# A minibinder against a Vibrio DUF3293 protein

This site asks one small protein to satisfy two kinds of chemistry. A target helix mixes an aromatic ring with glutamines and histidines, while the neighboring strands and loops set hydrophobic side chains among charged ones. A binder has to cover the greasy parts without stranding the polar groups beside them.

The target is a DUF3293 domain-containing protein from Vibrio, possibly one domain of it: MNMTNPLLNAYVNVCFRLSEQDLADWRGDTAVIITAWNPRSVRLAQFQNHQRNHALKSDLEHFRMFKLLVGNENFDWFEESYWVDISLKGGLTLAEKYQQNAIYWVDKKQVFLVYSVDKQLIYIGEIDDFLP

The starting design is a 90-residue minibinder: MARSFDSLEELLDALVSNPEAREIILEFIDSEDGELARSLNRSDFESEDQYLEEALGIYGDELADRLEERGDPELRSFAEALRGMEEYLA

A model of the two together, with the target as the first chain:
Amino acid sequence: MNMTNPLLNAYVNVCFRLSEQDLADWRGDTAVIITAWNPRSVRLAQFQNHQRNHALKSDLEHFRMFKLLVGNENFDWFEESYWVDISLKGGLTLAEKYQQNAIYWVDKKQVFLVYSVDKQLIYIGEIDDFLP
Amino acid sequence: MARSFDSLEELLDALVSNPEAREIILEFIDSEDGELARSLNRSDFESEDQYLEEALGIYGDELADRLEERGDPELRSFAEALRGMEEYLA
């Protein structure tokens, strides 16, 4: 692993909680994982985050998607997120709209972190590494 | 919109305080579709009300459908308000 950025460690040390059936039914090779919670990593109240994600879901109405939780190992901290059949470019446009510092890109079983500012894809592991 | 609330917080509080709506939320959480909400530790929330409000966040559209299916005008009003949740950003 190259030199570790503290922000990178926070983004790579997450777990995904999702429905096994939703993942098994997923067609296609790629997806974006995105949230509207906590813009610029600033914690908001629960209802503010729900409101932001409802707006994001509305922007995604024409895409196939399922919901998931992205959080720490114990899920005492987490963000409601969407696994979405949208292009990487489309996902990054929405990340900018909702002031998200990064999104995840899934290609086949590979998971990449993608920062909004420079759009670099950083391989962070296989999907199974994030499923507890 | 059948009912007007000053904030999304007021809408969510009203929903989880309504006995029939609350039962619908709990039934949904216990169903096959409620897996994500069940995966969360209820003791990590400040109250059961906050836990149910989290479920409303995860399953907003699904719960709006369940509320509407009951045929009760008040629950239908909640369903419409829940489906318009983003309007409270303005």
């Amino acid at each position: 692993m190259n030199m570790t950025n503290p922000l990178l460690n926070a983004y790579v040390n997450v777990c995904f909680r999702l429905s096994e059936q939703d993942l098994a039914d997923w067609r296609g090779d790629t997806a974006v994982i995105i949230t509207a919670w906590n813009p610029r990593s600033v914690r908001l109240a629960q209802f503010q985050n729900h409101q932001r994600n409802h707006a994001l879901k509305s922007d995604l109405e024409h895409f196939r998607m399922f919901k998931l939780l992205v959080g720490n190992e114990n899920f005492d901290w987490f963000e409601e997120s969407y696994w979405v059949d949208i292009s990487l470019k489309g996902g990054l446009t929405l990340a900018e709209k909702y002031q998200q510092n990064a999104i995840y890109w899934v290609d086949k079983k590979q998971v990449f972190l993608v920062y909004s500012v420079d759009k670099q894809l950083i391989y962070i592991g296989e999907i199974d590494d994030f499923l507890p | 919109m059948a009912r007007s609330f000053d904030s999304l917080e007021e809408l969510l509080d009203a929903l989880v305080s309504n006995p029939e709506a609350r039962e619908i939320i709990l039934e949904f959480i216990d169903s096959e579709d409620g897996e994500l909400a069940r995966s969360l530790n209820r003791s990590d929330f400040e109250s059961e009300d906050q836990y149910l409000e989290e479920a409303l966040g995860i399953y907003g559209d699904e719960l709006a459908d369940r509320l509407e299916e009951r045929g009760d005008p008040e629950l239908r009003s909640f369903a419409e308000a829940l489906r318009g949740m983003e309007e409270y950003l303005a």

All structures and outcomes here are computed, and no binding was measured. Each variant is compared with the baseline, the best design up to that point.

## 1. F45L

Binder Phe45 sits in a loop and rests against the target's Phe78. Replacing it with leucine gives a predicted loss. The variant cannot be placed reliably on the target, which suggests that a smaller, aliphatic side chain is a poor substitute for ring-to-ring contact. Phe45 stays.

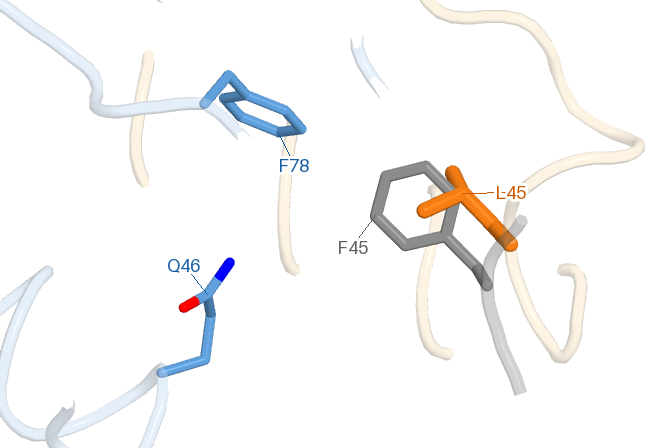
F45L near target Gln46 and Phe78, with the old side chain gray, the new one orange and target residues blue. Only one of the repeated predictions is pictured each time, with dashes for its possible hydrogen bonds; the discussion ignores those that don't recur across predictions.

## 2. L36F and L40K

Binder Leu36, in helix 3, contacts target Arg17, Leu18 and Lys67, while Leu40, in the following loop, covers target Leu69, Phe75 and Phe78. Predicted binding is sharply reduced, and the variant is dropped. No dependable binding mode emerges. Lysine would bring a charge onto a hydrophobic patch and phenylalanine may crowd its neighbors, but the two effects cannot be separated.

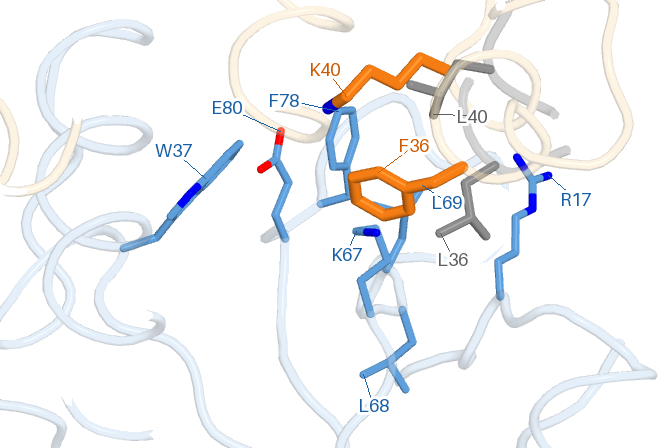
L36F and L40K overlaid on the baseline pose, near target Arg17, Lys67, Leu69 and Phe78.

## 3. L8Y

In binder helix 1, Leu8 lies against target Phe47 and Gln51. With tyrosine here, the variant outperforms in silico and becomes the baseline.

Tyr8 keeps both partners and also reaches target His50, so broader coverage of the target helix is a likely reason. Binder Glu54 gains a hydrogen bond to His50 and Ile58 a backbone hydrogen bond to target Lys67. Meanwhile, binder Glu53 and Met85 lose their hold on His50, and Glu86 leaves target Ala55.

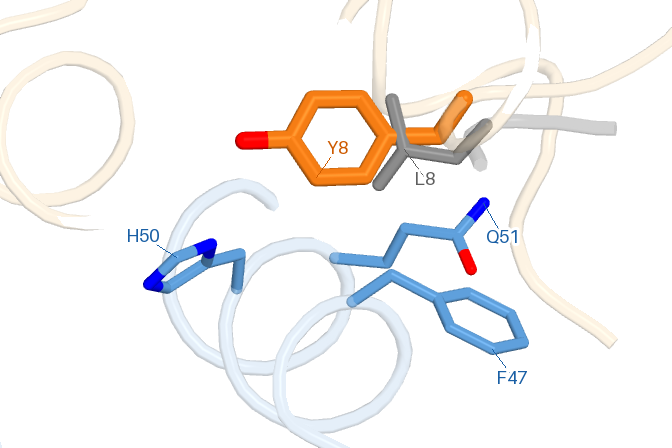
L8Y beside target Phe47, His50 and Gln51.

## 4. Y8F, E54K and L82T

Binder Tyr8 spans target Phe47, His50 and Gln51, and Leu82 in helix 5 grazes target His54. Binder Glu54, in helix 4, hydrogen-bonds to target Gln46 and His50 and leans on Phe78, close to the like charge of Glu80.

The result is a large predicted loss, so the baseline stands. The complex is too uncertain to read. Lysine might seem a natural partner for Glu80, but it cannot accept hydrogen bonds as glutamate does. That is one possible cause among the three substitutions.

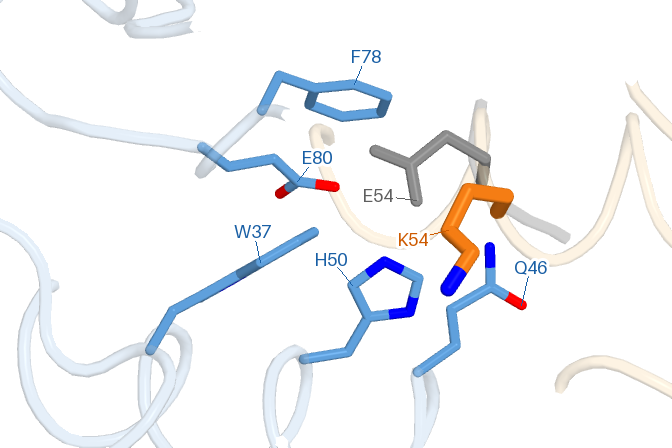
E54K overlaid on the baseline pose, among target Trp37, Gln46, His50, Phe78 and Glu80.

## 5. E53A and I58M

Both positions lie in binder helix 4. Glu53 only brushes target Gln46 and His50, while Ile58 contacts target Glu80 and makes a backbone hydrogen bond to Lys67. Predicted binding is improved, and both substitutions carry forward.

Ala53 remains peripheral, and Met58 keeps the Glu80 contact without the hydrogen bond. Elsewhere, binder Leu36 reaches target Leu68, Ser39 adds a hydrogen bond to Arg17 and Met85 returns to His50, though Leu40 loses Phe75. Shedding an underused charge or removing a β-branched residue may help the helix settle; neither substitution can claim the credit alone.

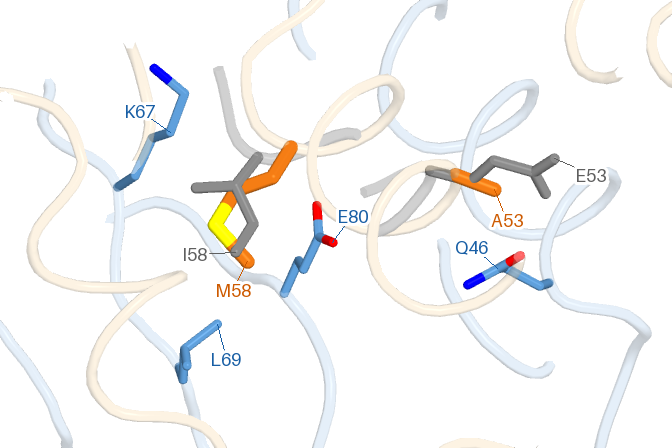
I58M and E53A near target Gln46, Lys67, Leu69 and Glu80.

## 6. Y8L and L40V

Binder Tyr8 covers target Phe47, His50 and Gln51, and Leu40 bridges target Leu69 and Phe78. This pair underperforms badly in silico and is set aside.

Leu8 no longer reaches His50, Val40 retains only Phe78, and binder Ser39 and Met85 lose contacts with target Arg17 and Gln51, respectively. Shortening both side chains probably loosens two separate parts of the interface.

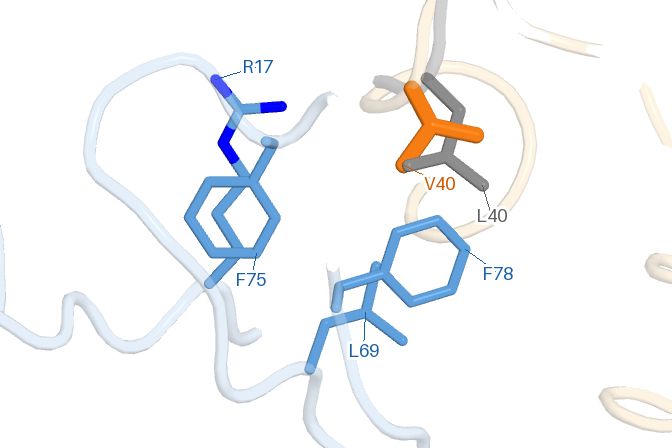
L40V with target Arg17, Leu69, Phe75 and Phe78.

## 7. A90P

Ala90, the binder's last residue, touches target Phe47. With proline, predicted binding is unchanged and the baseline is kept. Pro90 makes no lasting contact, so this terminal interaction appears dispensable.

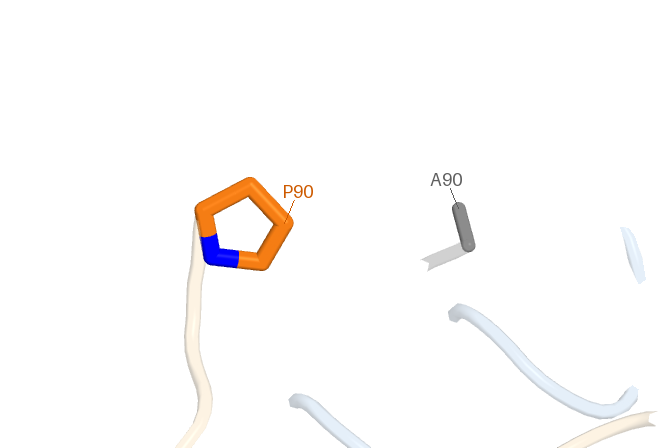
A90P, with the earlier binder overlaid on the new pose and no target residue close enough to draw.

## 8. Y88F

Binder Tyr88, in the C-terminal loop, forms a backbone hydrogen bond with target Gln51. Removing its hydroxyl brings neither a predicted gain nor a loss, and Tyr88 remains. Phe88 only skims Gln51, implying that the hydrogen bond contributes little.

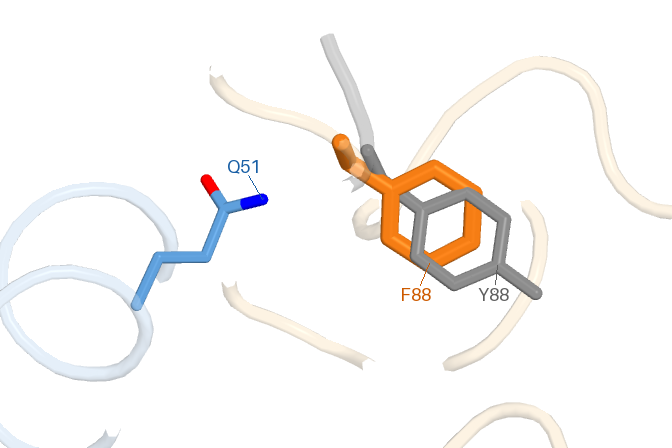
Y88F next to target Gln51.

## 9. L40M and D61Y

Binder Leu40 sits on target Leu69 and Phe78. Asp61, in binder helix 4, makes a salt bridge with target Lys57 and a hydrogen bond to His54. A steep predicted loss follows, and neither substitution is kept.

The variant finds no reliable pose. Tyrosine cannot form the salt bridge, and flexible methionine may fill the patch less well than leucine. Either could be responsible.

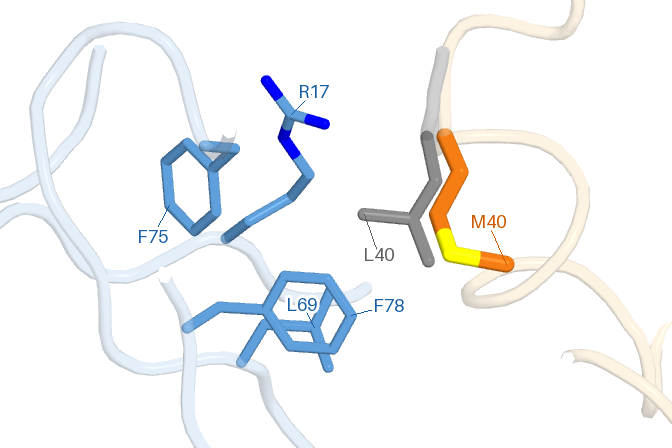
L40M near target Arg17, Leu69, Phe75 and Phe78.

## 10. Y8L, M58Y and M85S

Binder Tyr8 contacts target Phe47, His50 and Gln51, and Met58 rests on target Glu80. Met85, in binder helix 5, lies along target His50, Gln51 and His54, with a backbone hydrogen bond to Gln51.

Predicted binding is greatly reduced, leaving the baseline in place. No trustworthy complex is obtained. Leu8 and Ser85 would both thin the cover over His50, while Tyr58 may be too bulky beside the target's strands.

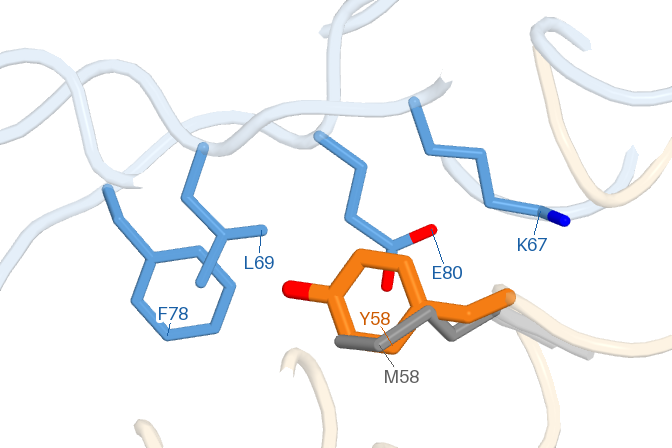
M58Y overlaid on the baseline pose, near target Lys67, Leu69, Phe78 and Glu80.

## 11. L12Y

Binder Leu12, one turn along helix 1 from Tyr8, has no persistent target partner. The tyrosine variant performs on a par with the baseline in silico and is not adopted.

Tyr12 lies against target His50 and hydrogen-bonds to it. However, binder Leu36 loses target Leu68 and Leu69, and Met85 loses its backbone hydrogen bond to Gln51. These changes may cancel, or His50 may already be adequately covered by Tyr8.

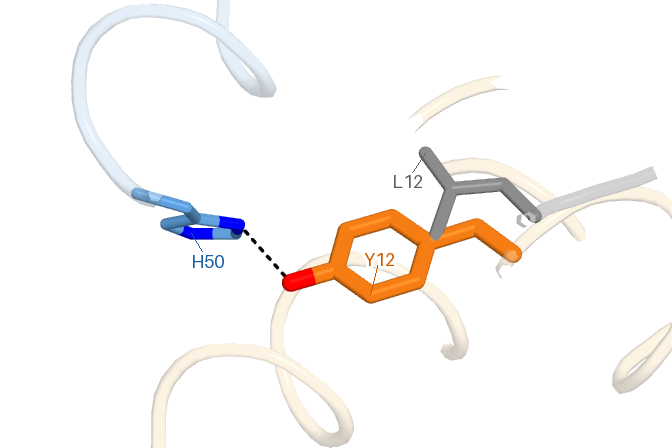
L12Y beside target His50.

## 12. Y8L, L12Y and L89P

Binder Tyr8 contacts target Phe47, His50 and Gln51, Leu12 makes no regular contact, and Leu89 in the tail just reaches Gln51. Together the substitutions yield a predicted gain and form the new baseline.

Leu8 holds Phe47 and Gln51, while Tyr12 takes over His50 and adds a hydrogen bond. Pro89 stays marginal. Binder Leu36 loses target Leu69, and Ser39 gives up a hydrogen bond to Arg17. Since L12Y alone was neutral, one tyrosine at His50 may fit better than two neighboring rings, although proline could also contribute.

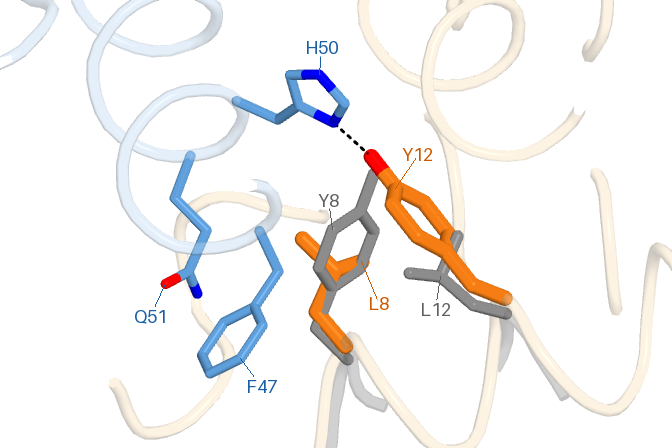
Y8L and L12Y with target Phe47, His50 and Gln51.

## 13. L15A

Binder Leu15, in helix 1, does not consistently touch the target. Trimming it to alanine leaves predicted binding level, so leucine stays. Ala15 is also out of contact. Binder Tyr12 picks up target Phe47 and Leu36 regains Leu69, without evident benefit.

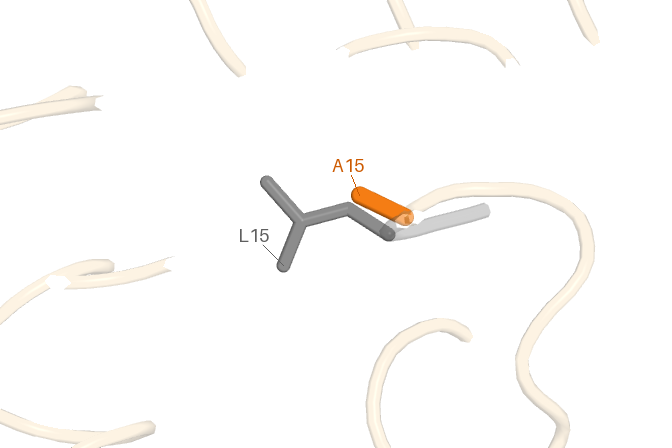
L15A, with no target residue close enough to draw.

## 14. L36R

Binder Leu36 nestles against target Leu18, Lys67 and Leu68. Arginine causes a large predicted loss and is rejected. The binder's placement becomes uncertain, plausibly because a long, positive side chain suits neither the leucines nor nearby target Arg17 and Lys67. As a lone substitution, it singles out position 36 as sensitive.

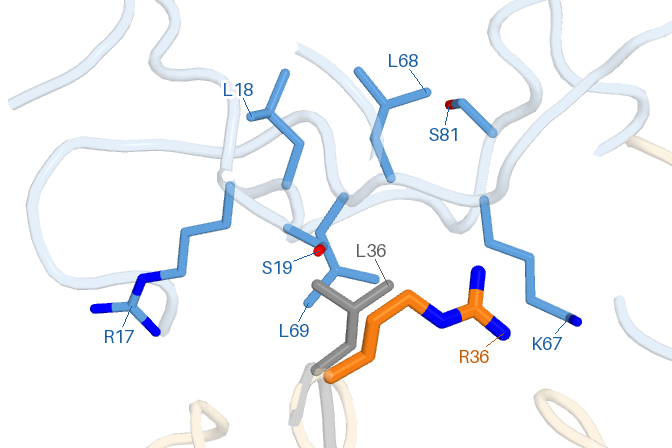
L36R overlaid on the baseline pose, among target Arg17, Leu18, Lys67, Leu68 and Leu69.

## 15. E9P, G57F and Y59E

All three binder residues make glancing contacts: Glu9 with target Phe47, Gly57 with His50 and Glu80, and Tyr59 with Lys67. The variant falls far below the baseline in silico and is discarded.

No convincing pose remains, and such faint contacts do not explain why. Proline could disrupt helix 1, phenylalanine may lack room where glycine sat in helix 4, and losing Tyr59 could weaken the binder's own fold.

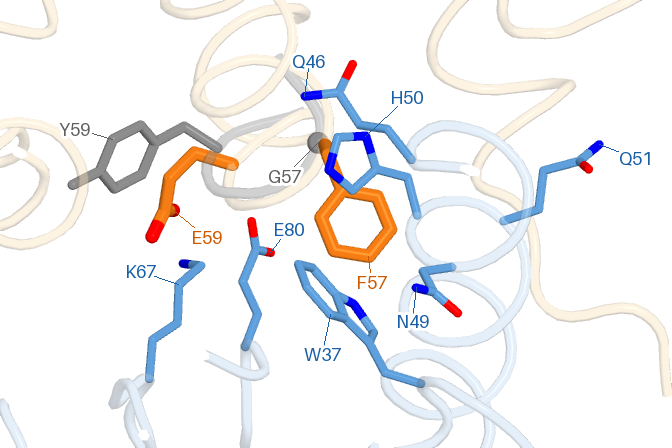
G57F and Y59E overlaid on the baseline pose, near target Trp37, His50, Lys67 and Glu80.

## 16. Q50E

Binder Gln50, in helix 4, has a backbone hydrogen bond with target Gln46. Predicted binding holds steady with glutamate, and Gln50 is retained. Glu50 merely grazes Gln46, and binder Met85 loses its packing against target Gln51, so neither interaction seems decisive.

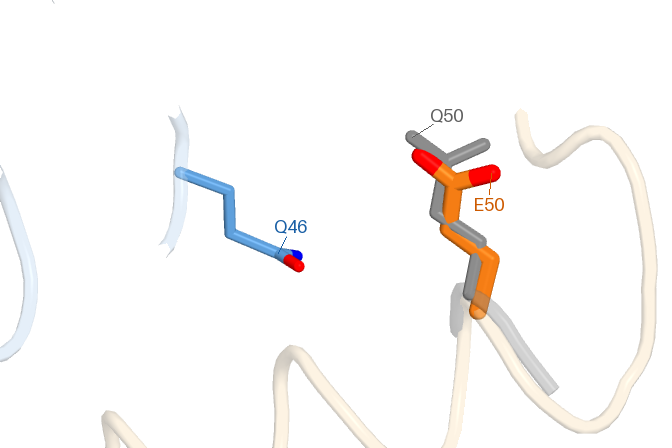
Q50E beside target Gln46.

## 17. V16L and D44L

Binder Val16, in helix 1, has no regular target contact, while the loop residue Asp44 lies against target Asp76. The pair makes no appreciable difference in silico and is not carried forward.

Leu16 stays clear of the target, and Leu44 still touches Asp76. Binder Tyr12 adds target Phe47 and Leu36 adds Leu69. Removing the like charge brings no evident reward, perhaps because this edge is exposed to water.

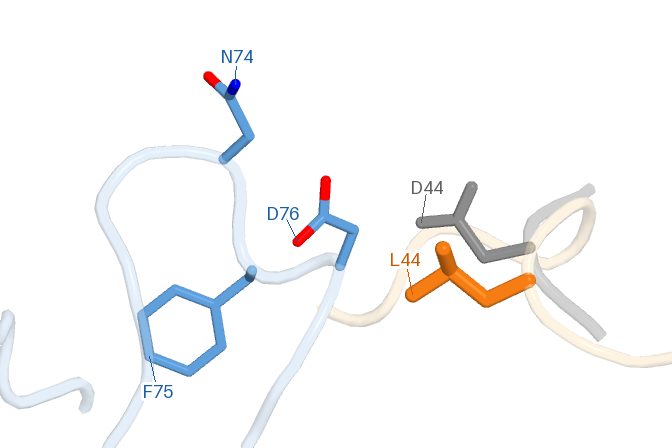
D44L near target Asn74, Phe75 and Asp76.

## 18. M58L

Binder Met58 contacts target Glu80. With leucine, predicted binding is essentially the same, so methionine stays. Leu58 keeps that contact and adds backbone hydrogen bonds to target Lys67 and Glu80, while binder Tyr12 reaches Phe47 and Glu86 forms a backbone hydrogen bond with Gln51. Both aliphatic side chains appear to fit, and the extra contacts bring no predicted gain.

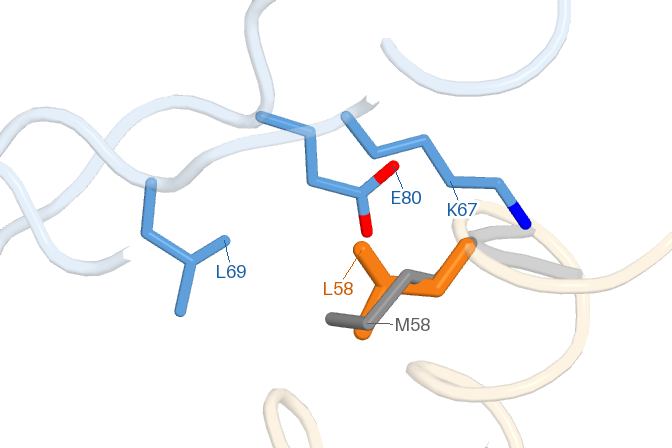
M58L with target Lys67, Leu69 and Glu80.

## The resulting design

The best design is variant 12: MARSFDSLEELYDALVSNPEAREIILEFIDSEDGELARSLNRSDFESEDQYLAEALGMYGDELADRLEERGDPELRSFAEALRGMEEYPA

It differs from the start by L12Y, E53A, I58M and L89P. It far outperforms the starting design in silico, and its interface is predicted with confidence.

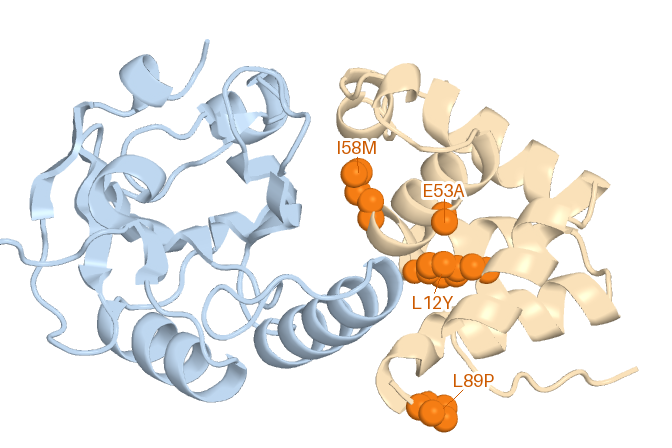
The final complex, with the target pale blue, the binder pale orange and side chains that differ from the start as orange spheres.

## What this target wants

On the target's strands, the predictions favor hydrophobic side chains of the original size: binder Leu36 against Leu18, Lys67 and Leu68, Leu40 across Leu69 and Phe78, and aromatic Phe45 on Phe78. Single substitutions support positions 36 and 45, while the evidence for position 40 comes only from combinations. Methionine or leucine suits binder position 58 beside target Glu80.

On the target's helix, they favor a tyrosine reaching His50, best supplied from binder position 12, with Leu8 covering Phe47 and Gln51 and Met85 alongside. The favored design also keeps its acidic residues: binder Glu54 at target Gln46 and His50, Asp61 at Lys57 and His54, Glu62 at Lys67, and Glu86 at His54. None was tested alone.

The predictions argue against positive charge at binder position 36 and against trading Phe45 for leucine. Less certainly, they disfavor replacing Leu40, Glu54 or Asp61, shrinking Met85, adding bulky rings at 57 or 58, and putting proline in helix 1. Binder positions 15, 16, 44, 50, 88 and 90 tolerate the substitutions tried but offer no predicted gain.